# An antibody Fv against an Elusimicrobiota toxin

The target was a toxin from unclassified Elusimicrobiota, or possibly one domain of it.

Target sequence: MEHFEFDLKKSHLNEERHGVDLEWAQGFWDVTHVIIPAKNVTGESRFLILAKINGKCHAAVFTRRGEAIRLISCHRADRRLERIYESKVHS

Starting Fv, numbered sequentially along each chain: VH: QVQLVQSGGGVVQPRRSLRLSCAASGFTFEYYYMHWVRQAPGKGLEWVAVIKLGGGKKYYADSVKGRFTVSRDNSKNTLYLQMNSLRAEDTSVYYCARNLIEGGIISSRDVGLDTWGQGTLVTVSS VL: QPVLTQPPSASGSPGQRVTISCSGSSSNFAKAYVNWYQQLPGTAPKLLIYSNNKRASGVPDRFSGSKSGTSASLAISGLQSEDEAVYYCAAVEDSFSRQIVFGGGTKLTVL

The two are predicted to dock like this:
């Protein structure tokens, strides 16, 4: 079981913008998912996790902080990310 | 000075309703998860409910689910507990409490209730 | 629902060290962070320890916490008469809902 953490203000802003908070995004690890590299920010390696939740493909951005997963953002996946998810899951 | 001040308790008959209030001051209330915890006379602590930021996500103990509703009014810095269909076993001191954050960060596997209200007694008797 | 088990009572003399245990039966407890609360008679609980071993603001360093596997401990050194209280351990049962499980409490008597 992964140890998750997140910034409360960013989580609230994510909920206002995208309809889901960052605490919700920890559920990606409990279902079939795909992890790919994301653009680094400020020298920090970031990753995308892609998962289908309630029939819809979503993407969450995260980084590792020691043993913890720091959740950064979460949103509905666009068509490009959805195709990556479907390709990887069915290969 | 971080403070939670409670009101709204009392003696009430079974199947009636009460609303408890918890007024916050000394901190940015809207940035904190808030909890309700109760304690029956001579007994231990029992978690009741949590309300997250914005008031959209709420979770309840099984013993109160469907009867109690937690809410918050961030413009008034006030947390509420609406208690419907009260039973004798709901007799308790009710506390509101603030969920600790550290540098704006919260861990999914950790919670500390760092500030508590003074408690409000609710007695349900016929 | 998971149960956190504490001894119902503990005692010590002024100046001594007392430990209060807290154990959980689930594998989720092994990975959970434990917090400890002090409740003086007639008052609201007060946070002593969070994240297993971090002292809350204003808590003297004679209070300390530890956790190993399925067991956690609160230690009070240099015991004082004002430490006479009930002590509760607690942990998050479901991190998504942030449901808190409390232990049954340990009544500490200072002899």
């Amino acid at each position: 079981m992964e140890h998750f953490e997140f910034d409360l203000k960013k989580s609230h802003l994510n909920e206002e913008r995208h309809g889901v908070d960052l605490e919700w995004a920890q559920g990606f690890w409990d279902v079939t998912h795909v992890i790919i590299p994301a653009k680094n920010v400020t020298g920090e390696s970031r990753f995308l996790i892609l998962a289908k939740i309630n029939g819809k493909c979503h993407a969450a951005v995260f980084t590792r902080r020691g043993e913890a997963i720091r959740l950064i953002s979460c949103h509905r996946a666009d068509r490009r990310l959805e195709r990556i998810y479907e390709s990887k899951v069915h290969s | 000075q971080v403070q939670l001040v409670q009101s709204g308790g009392g003696v009430v008959q079974p199947r009636r309703s009460l609303r408890l209030s918890c007024a916050a001051s000394g901190f940015t209330f809207e940035y904190y998860y808030m909890h309700w915890v109760r304690q029956a006379p001579g007994k231990g602590l029992e978690w009741v409910a949590v309300i997250k930021l914005g008031g959209g996500k709420k979770y309840y103990a099984d013993s109160v689910k469907g009867r109690f509703t937690v809410s918050r009014d961030n413009s008034k810095n006030t947390l509420y507990l609406q208690m419907n269909s009260l039973r004798a076993e709901d007799t308790s001191v009710y506390y509101c409490a603030r969920n600790l954050i550290e540098g704006g960060i919260i861990s999914s596997r950790d919670v500390g209730l760092d500030t508590w209200g003074q408690g409000t007694l609710v007695t349900v008797s016929s | 629902q998971p149960v956190l088990t504490q001894p119902p009572s503990a005692s010590g003399s002024p100046g001594q060290r007392v430990t209060i245990s807290c154990s959980g039966s689930s594998s989720n407890f092994a990975k959970a962070y434990v917090n400890w609360y002090q409740q003086l008679p007639g008052t609201a609980p007060k946070l002593l320890i969070y994240s297993n071993n971090k002292r809350a603001s204003g808590v003297p360093d004679r209070f300390s916490g530890s956790k190993s596997g399925t067991s956690a401990s609160l230690a009070i050194s240099g015991l004082q008469s004002e430490d006479e209280a009930v002590y509760y351990c607690a942990a998050v049962e479901d991190s998504f809902s942030r449901q808190i499980v409390f232990g049954g409490g340990t009544k500490l008597t200072v002899l």

Everything said here about structures and binding comes from computational prediction rather than measurement.

## The contacts around target L8 and E23

The first candidate combined VH K52R with VH R109S and ranked about the same as the starting design. Arginine, positive like lysine, preserved the salt bridge from VH 52 to target E23. VH S109 still lay against target H3 and added a hydrogen bond to it. The pose shifted, trading some contacts for others: VH Y33 and VH L53 left target L8, while VL R98 reached target Q26. Neither mutation was kept.

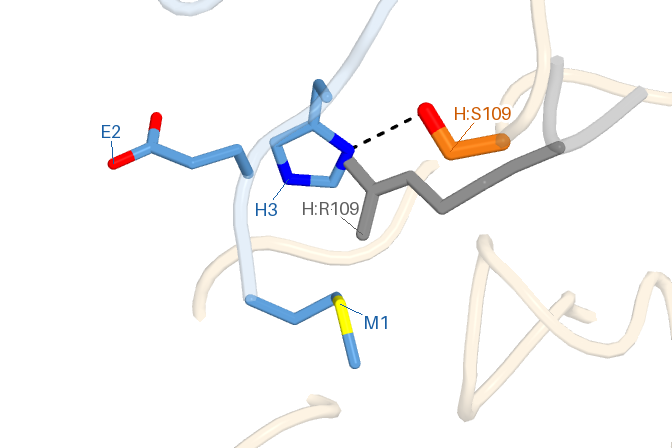
VH R109S beside target M1, E2 and H3, with the old side chain gray, the new one orange and target residues blue. Throughout, dashed lines are the polar contacts of just the one model drawn; some don't hold up in repeat predictions, and the text doesn't count them.

VH Y33Q with VL K31I was predicted to be severely damaging. VH Y33 had done two jobs, packing against target L8 and hydrogen bonding to target E23, whereas VL K31 had only grazed target M1. No reliable pose emerged, and losing the tyrosine seems the likelier cause, since glutamine can form hydrogen bonds but offers leucine no ring to rest on.

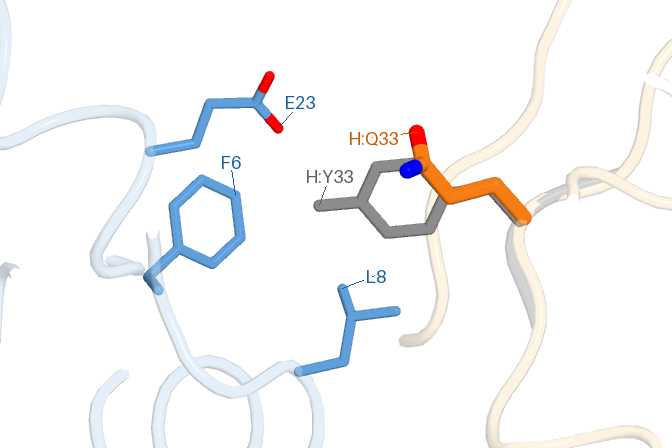
VH Y33Q laid onto the earlier pose, with target F6, L8 and E23.

A candidate carrying VH K52W and VH I105D ranked far worse, and the complex could not be modelled with confidence. Tryptophan could not replace the salt bridge to target E23. VH I105 had rested against target E5, F6, D7 and R70, so aspartate would bring a negative charge near two acidic residues. Either change could account for the result.

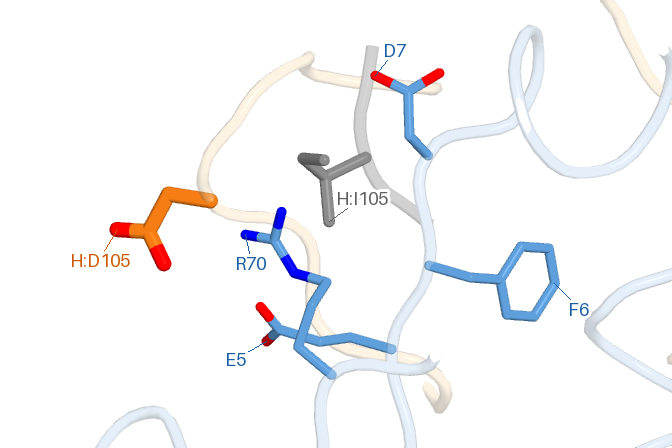
VH I105D laid onto the earlier pose, with target E5, F6, D7 and R70.

Predicted affinity was much lower with VH Y31Q and VH Y33M. These mutations removed the rings that had packed against target K9 and L8, respectively, and methionine could not reproduce the hydroxyl's hydrogen bond to target E23. With no dependable pose, the new contacts remained unknown.

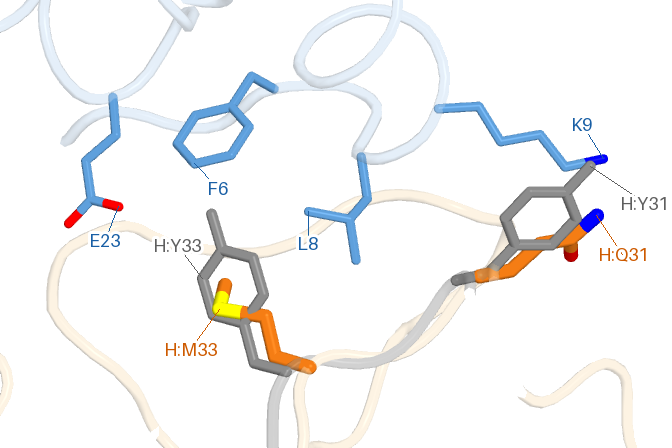
VH Y33M and VH Y31Q with target F6, L8, K9 and E23.

VH Y31F together with VH I101P ranked better than the starting design. Phenylalanine maintained the packing on target K9, and proline, like isoleucine, touched target L8. Elsewhere, VH K52 added a salt bridge to target D21, the VH L53 backbone hydrogen bonded to target H12, and VH K57 settled against target E15. Proline may have steadied CDR-H3, but the two effects could not be separated. Both mutations were carried forward in the best design so far.

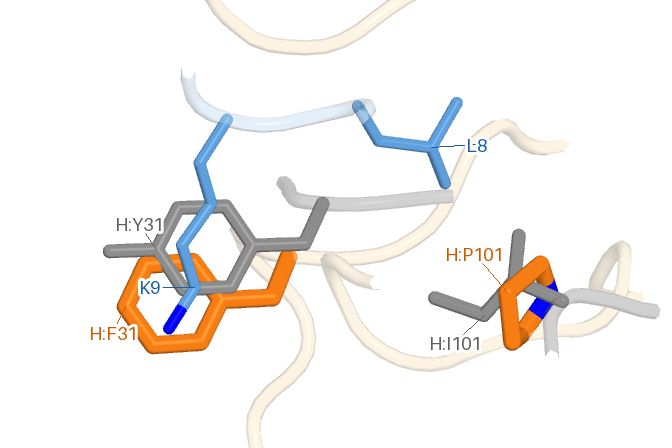
VH Y31F and VH I101P with target L8 and K9.

## CDR-H3 and the target's N-terminal strand

The combination of VH F31Y, VH S107T and VH S108V was predicted to be harmful. VH 31 still packed on target K9, and VH 107 still only brushed target F4 and E5. Valine at VH 108 retained the backbone hydrogen bond to target F4 and added packing on target F6, but lost serine's hydrogen bond to target Q26. That polar contact may have mattered, although the restored tyrosine could also have contributed.

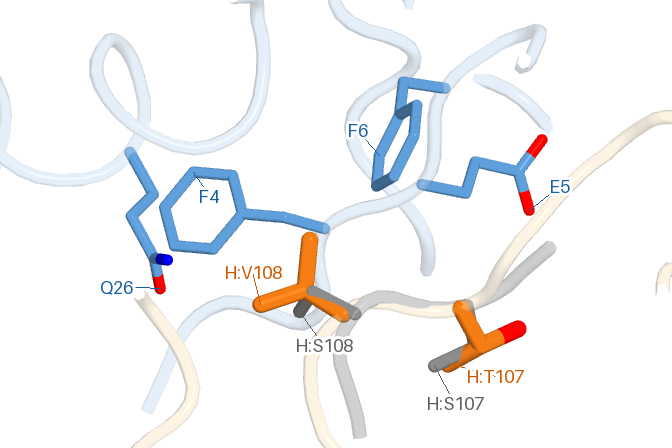
VH S108V and VH S107T with target F4, E5, F6 and Q26.

With VH K57L, VH I106K and VH S107R, the Fv was predicted to bind more tightly. VH L57 packed against target D21 as well as E15. VH K106 preserved the backbone hydrogen bond to target F6 and the packing on target F6 and L8, as lysine's long aliphatic stem allows. VH R107 made little contact, though added positive charge may suit the acidic residues along this strand. Hydrogen bonds from VH L53 to target H12 and from VL S95 to target Q26 were lost, and the contacts did not single out a cause for the gain. This became the best design so far, with all three mutations retained.

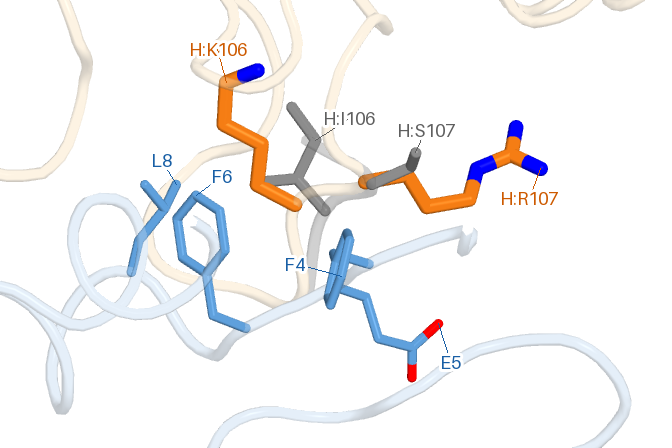
VH I106K and VH S107R with target F4, E5, F6 and L8.

## CDR-H1, CDR-H2 and the target's helices

Pairing VH F31Y with VL Y33T ranked far below the best design so far. VL Y33 had only skimmed target H3, and threonine made no lasting contact. The pose shifted: VH 31 moved from target K9 to L8, while VH Y33, VH P101 and VH G104 all lost their contacts with target L8. New backbone hydrogen bonds from CDR-H2 to target E15 apparently did not compensate. Why these mutations moved the Fv was unclear.

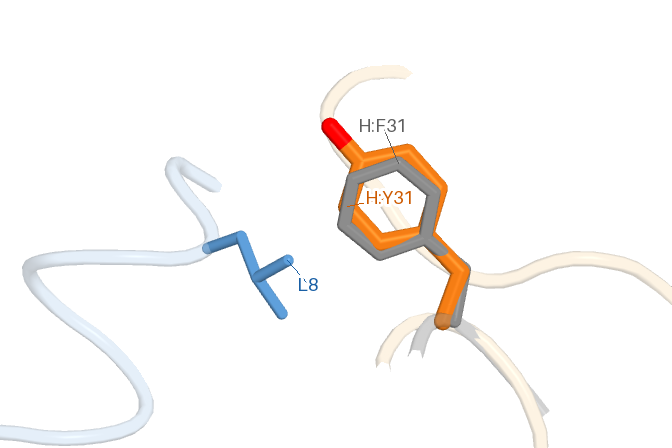
VH F31Y with target L8, the old binder laid onto the new pose.

VH Y33N, VH K52S and VH R109K were together predicted to be very harmful. Asparagine still hydrogen bonded to target E23 but no longer packed on target L8. Serine exchanged the salt bridges to target D21 and E23 for a hydrogen bond to target E15, and VH 109 remained peripheral. The pose again shifted, with the CDR-H2 backbone bonding to target E15. Neutral hydrogen bonds were presumably a poor substitute for ring packing and charge pairing.

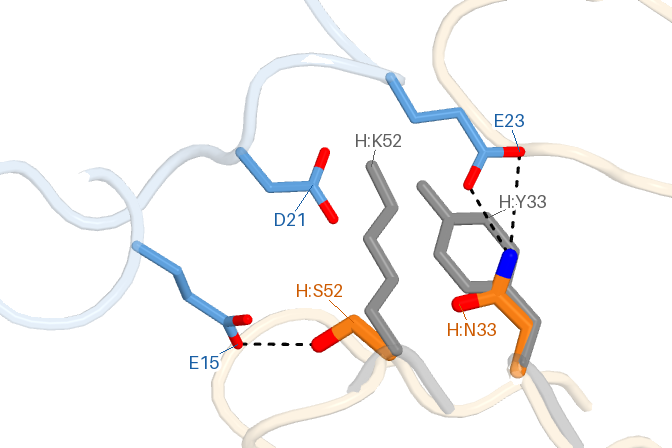
VH Y33N and VH K52S with target E15, D21 and E23, the old binder laid onto the new pose.

The candidate with VH Y33P, VH L57F and VH P101L ranked far worse and yielded no trustworthy pose. VH Y33 and VH P101 had both packed on target L8, and proline at VH 33 also removed the hydroxyl that bonded to target E23. Phenylalanine added bulk where VH L57 had met target E15 and D21. Because isoleucine had also fitted at VH 101, leucine there seems the less obvious culprit.

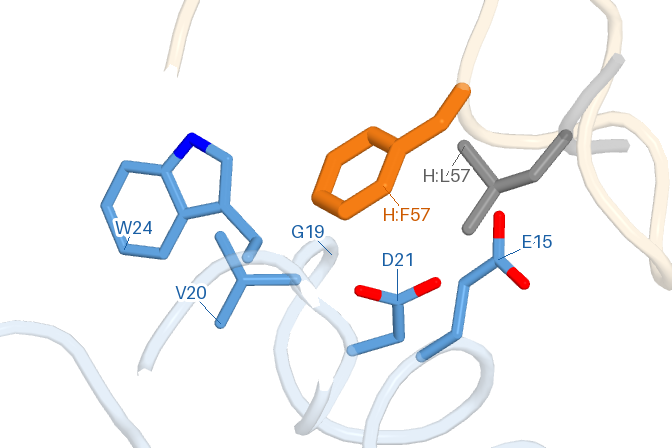
VH L57F with target E15, G19, V20, D21 and W24.

Much weaker binding was predicted for VH F31Q, VH L57N and VL F96L. Replacing the two phenylalanines left only slight contact with target K9 and G27, respectively. VH N57 made hydrogen bonds to target D21 and, through its backbone, to target E15, yet the candidate still fell behind. The lost ring packing may explain this, particularly at glycine, whose lack of a side chain lets a flat ring lie close.

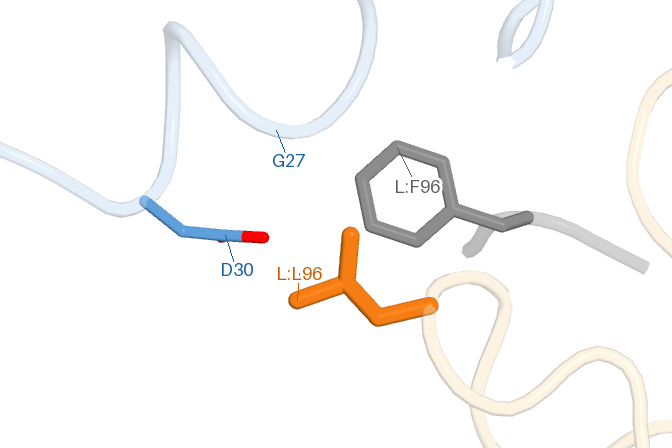
VL F96L with target G27 and D30, the old binder laid onto the new pose.

VH Y33W with VH R109I ranked much worse, with no convincing placement on the target. VH R109 had scarcely reached target M1, so VH 33 was the more probable cause. Tryptophan is aromatic but larger than tyrosine, with its hydrogen bond donor in a different place, and may not fit against target L8 and E23 at once.

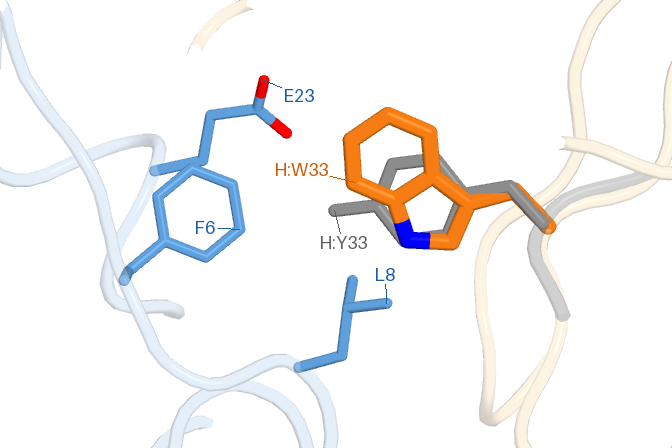
VH Y33W laid onto the earlier pose, with target F6, L8 and E23.

## The strand and its flanking contacts

The mutations VH I105S, VH R107S and VL F96L were predicted to be highly damaging, and the pose became uncertain. Serine at VH 107 had been present in earlier, well-defined complexes, which points toward the other two changes. Serine at VH 105 could cover little of the surface formed by target E5, F6, D7 and R70, and VL 96 again lost the ring that had lain on target G27.

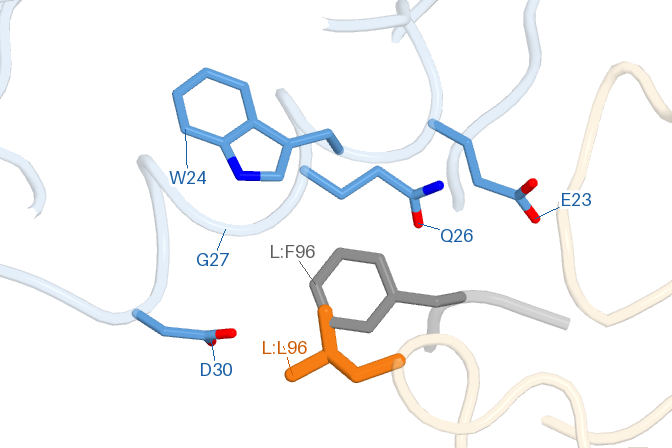
VL F96L laid onto the earlier pose, with target E23, W24, Q26, G27 and D30.

For VH K106T with VH S108Q, predicted affinity dropped sharply and no pose was reliable. The original residues had paired their backbones with target F6 and F4, respectively. Threonine may offer too little nonpolar surface for target F6 and L8, which both isoleucine and lysine had reached. Glutamine may be too large for serine's place beside target F4 and Q26.

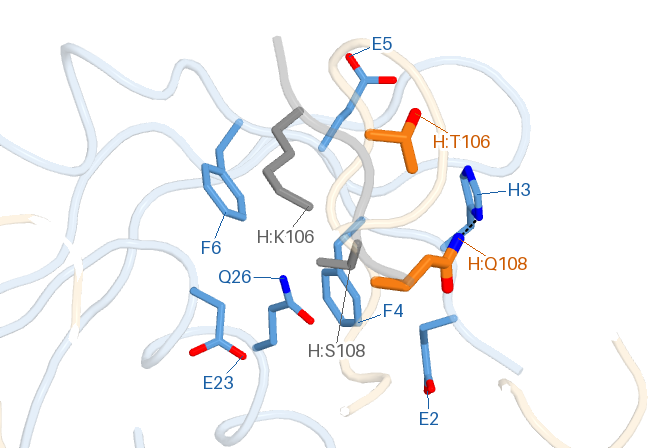
VH K106T and VH S108Q with target E2, H3, F4, E5, F6, E23 and Q26.

Combining VH F31Y, VH I105T and VH K106V gave a far worse ranking and no credible pose. Besides restoring a hydroxyl near target K9, this shortened both side chains that had packed on target F6. Threonine and valine generally favor strands, so reduced packing is a more plausible explanation than backbone preference.

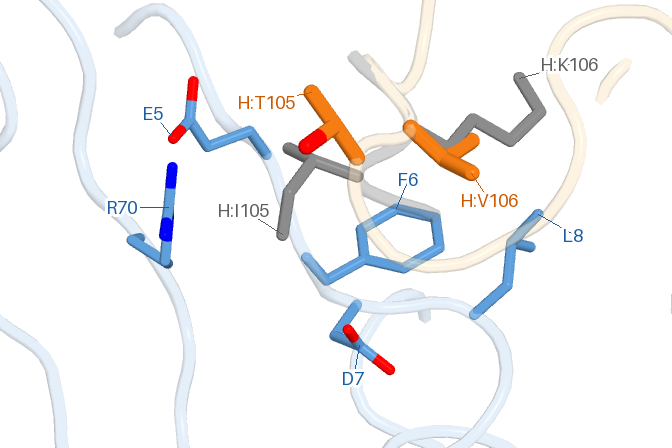
VH K106V and VH I105T laid onto the earlier pose, with target E5, F6, D7, L8 and R70.

With VH F31R, VH L57F and VL K31G, binding was predicted to be far weaker, and the Fv could not be placed confidently. Arginine replaced the ring on target K9 with a like charge, which could repel it. Phenylalanine again added bulk near target E15 and D21, while VL K31 had made only glancing contact with target M1 and H3.

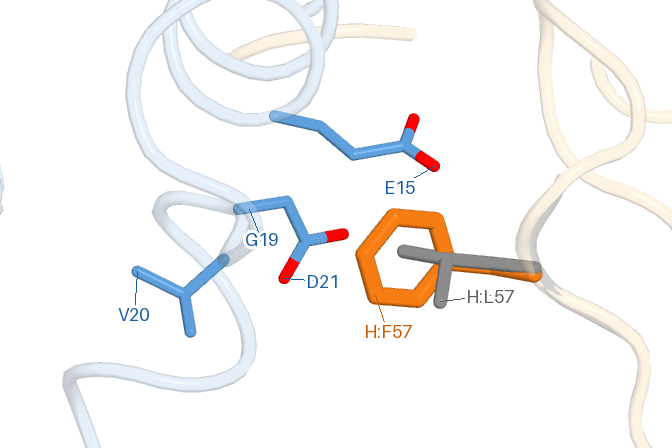
VH L57F laid onto the earlier pose, with target E15, G19, V20 and D21.

## What the target wants from a binder

The best design overall carried VH Y31F, K57L, I101P, I106K and S107R, with VL unchanged. It ranked far better than the starting design, and its interface was predicted with confidence.

Final Fv: VH: QVQLVQSGGGVVQPRRSLRLSCAASGFTFEFYYMHWVRQAPGKGLEWVAVIKLGGGLKYYADSVKGRFTVSRDNSKNTLYLQMNSLRAEDTSVYYCARNLPEGGIKRSRDVGLDTWGQGTLVTVSS VL: QPVLTQPPSASGSPGQRVTISCSGSSSNFAKAYVNWYQQLPGTAPKLLIYSNNKRASGVPDRFSGSKSGTSASLAISGLQSEDEAVYYCAAVEDSFSRQIVFGGGTKLTVL

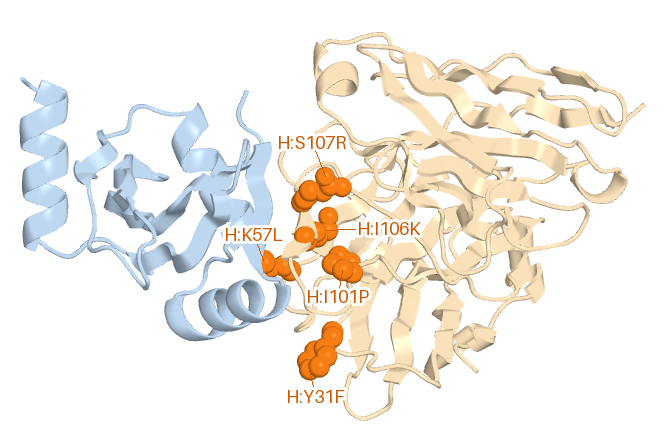
The final complex, with the target pale blue, the binder pale orange and side chains that differ from the start as orange spheres.

Since mutations were always tested in combination, preferences at single positions are inferences. The predictions favor a CDR-H3 that runs alongside the target's N-terminal strand, with the backbones of VH G104, K106 and S108 hydrogen bonding to target L8, F6 and F4. The favored side chains were isoleucine at VH 105, lysine or isoleucine for nonpolar reach at VH 106, and a small serine at VH 108 that could bond to target Q26.

Target L8 was a hub, surrounded by VH Y33, L53, P101 and K106. The predictions favor tyrosine at VH 33 for its combination of ring and hydroxyl, as every candidate that replaced it ranked far worse. They also favor a positive residue at VH 52 for the acidic patch at target D21 and E23, leucine at VH 57 against target E15 and D21, and phenylalanines at VH 31 and VL 96 against target K9 and G27.

The changes to avoid, by these predictions, are removing those rings, neutralizing VH 52, enlarging VH 57 to phenylalanine, shortening VH 105 or 106, and enlarging VH 108.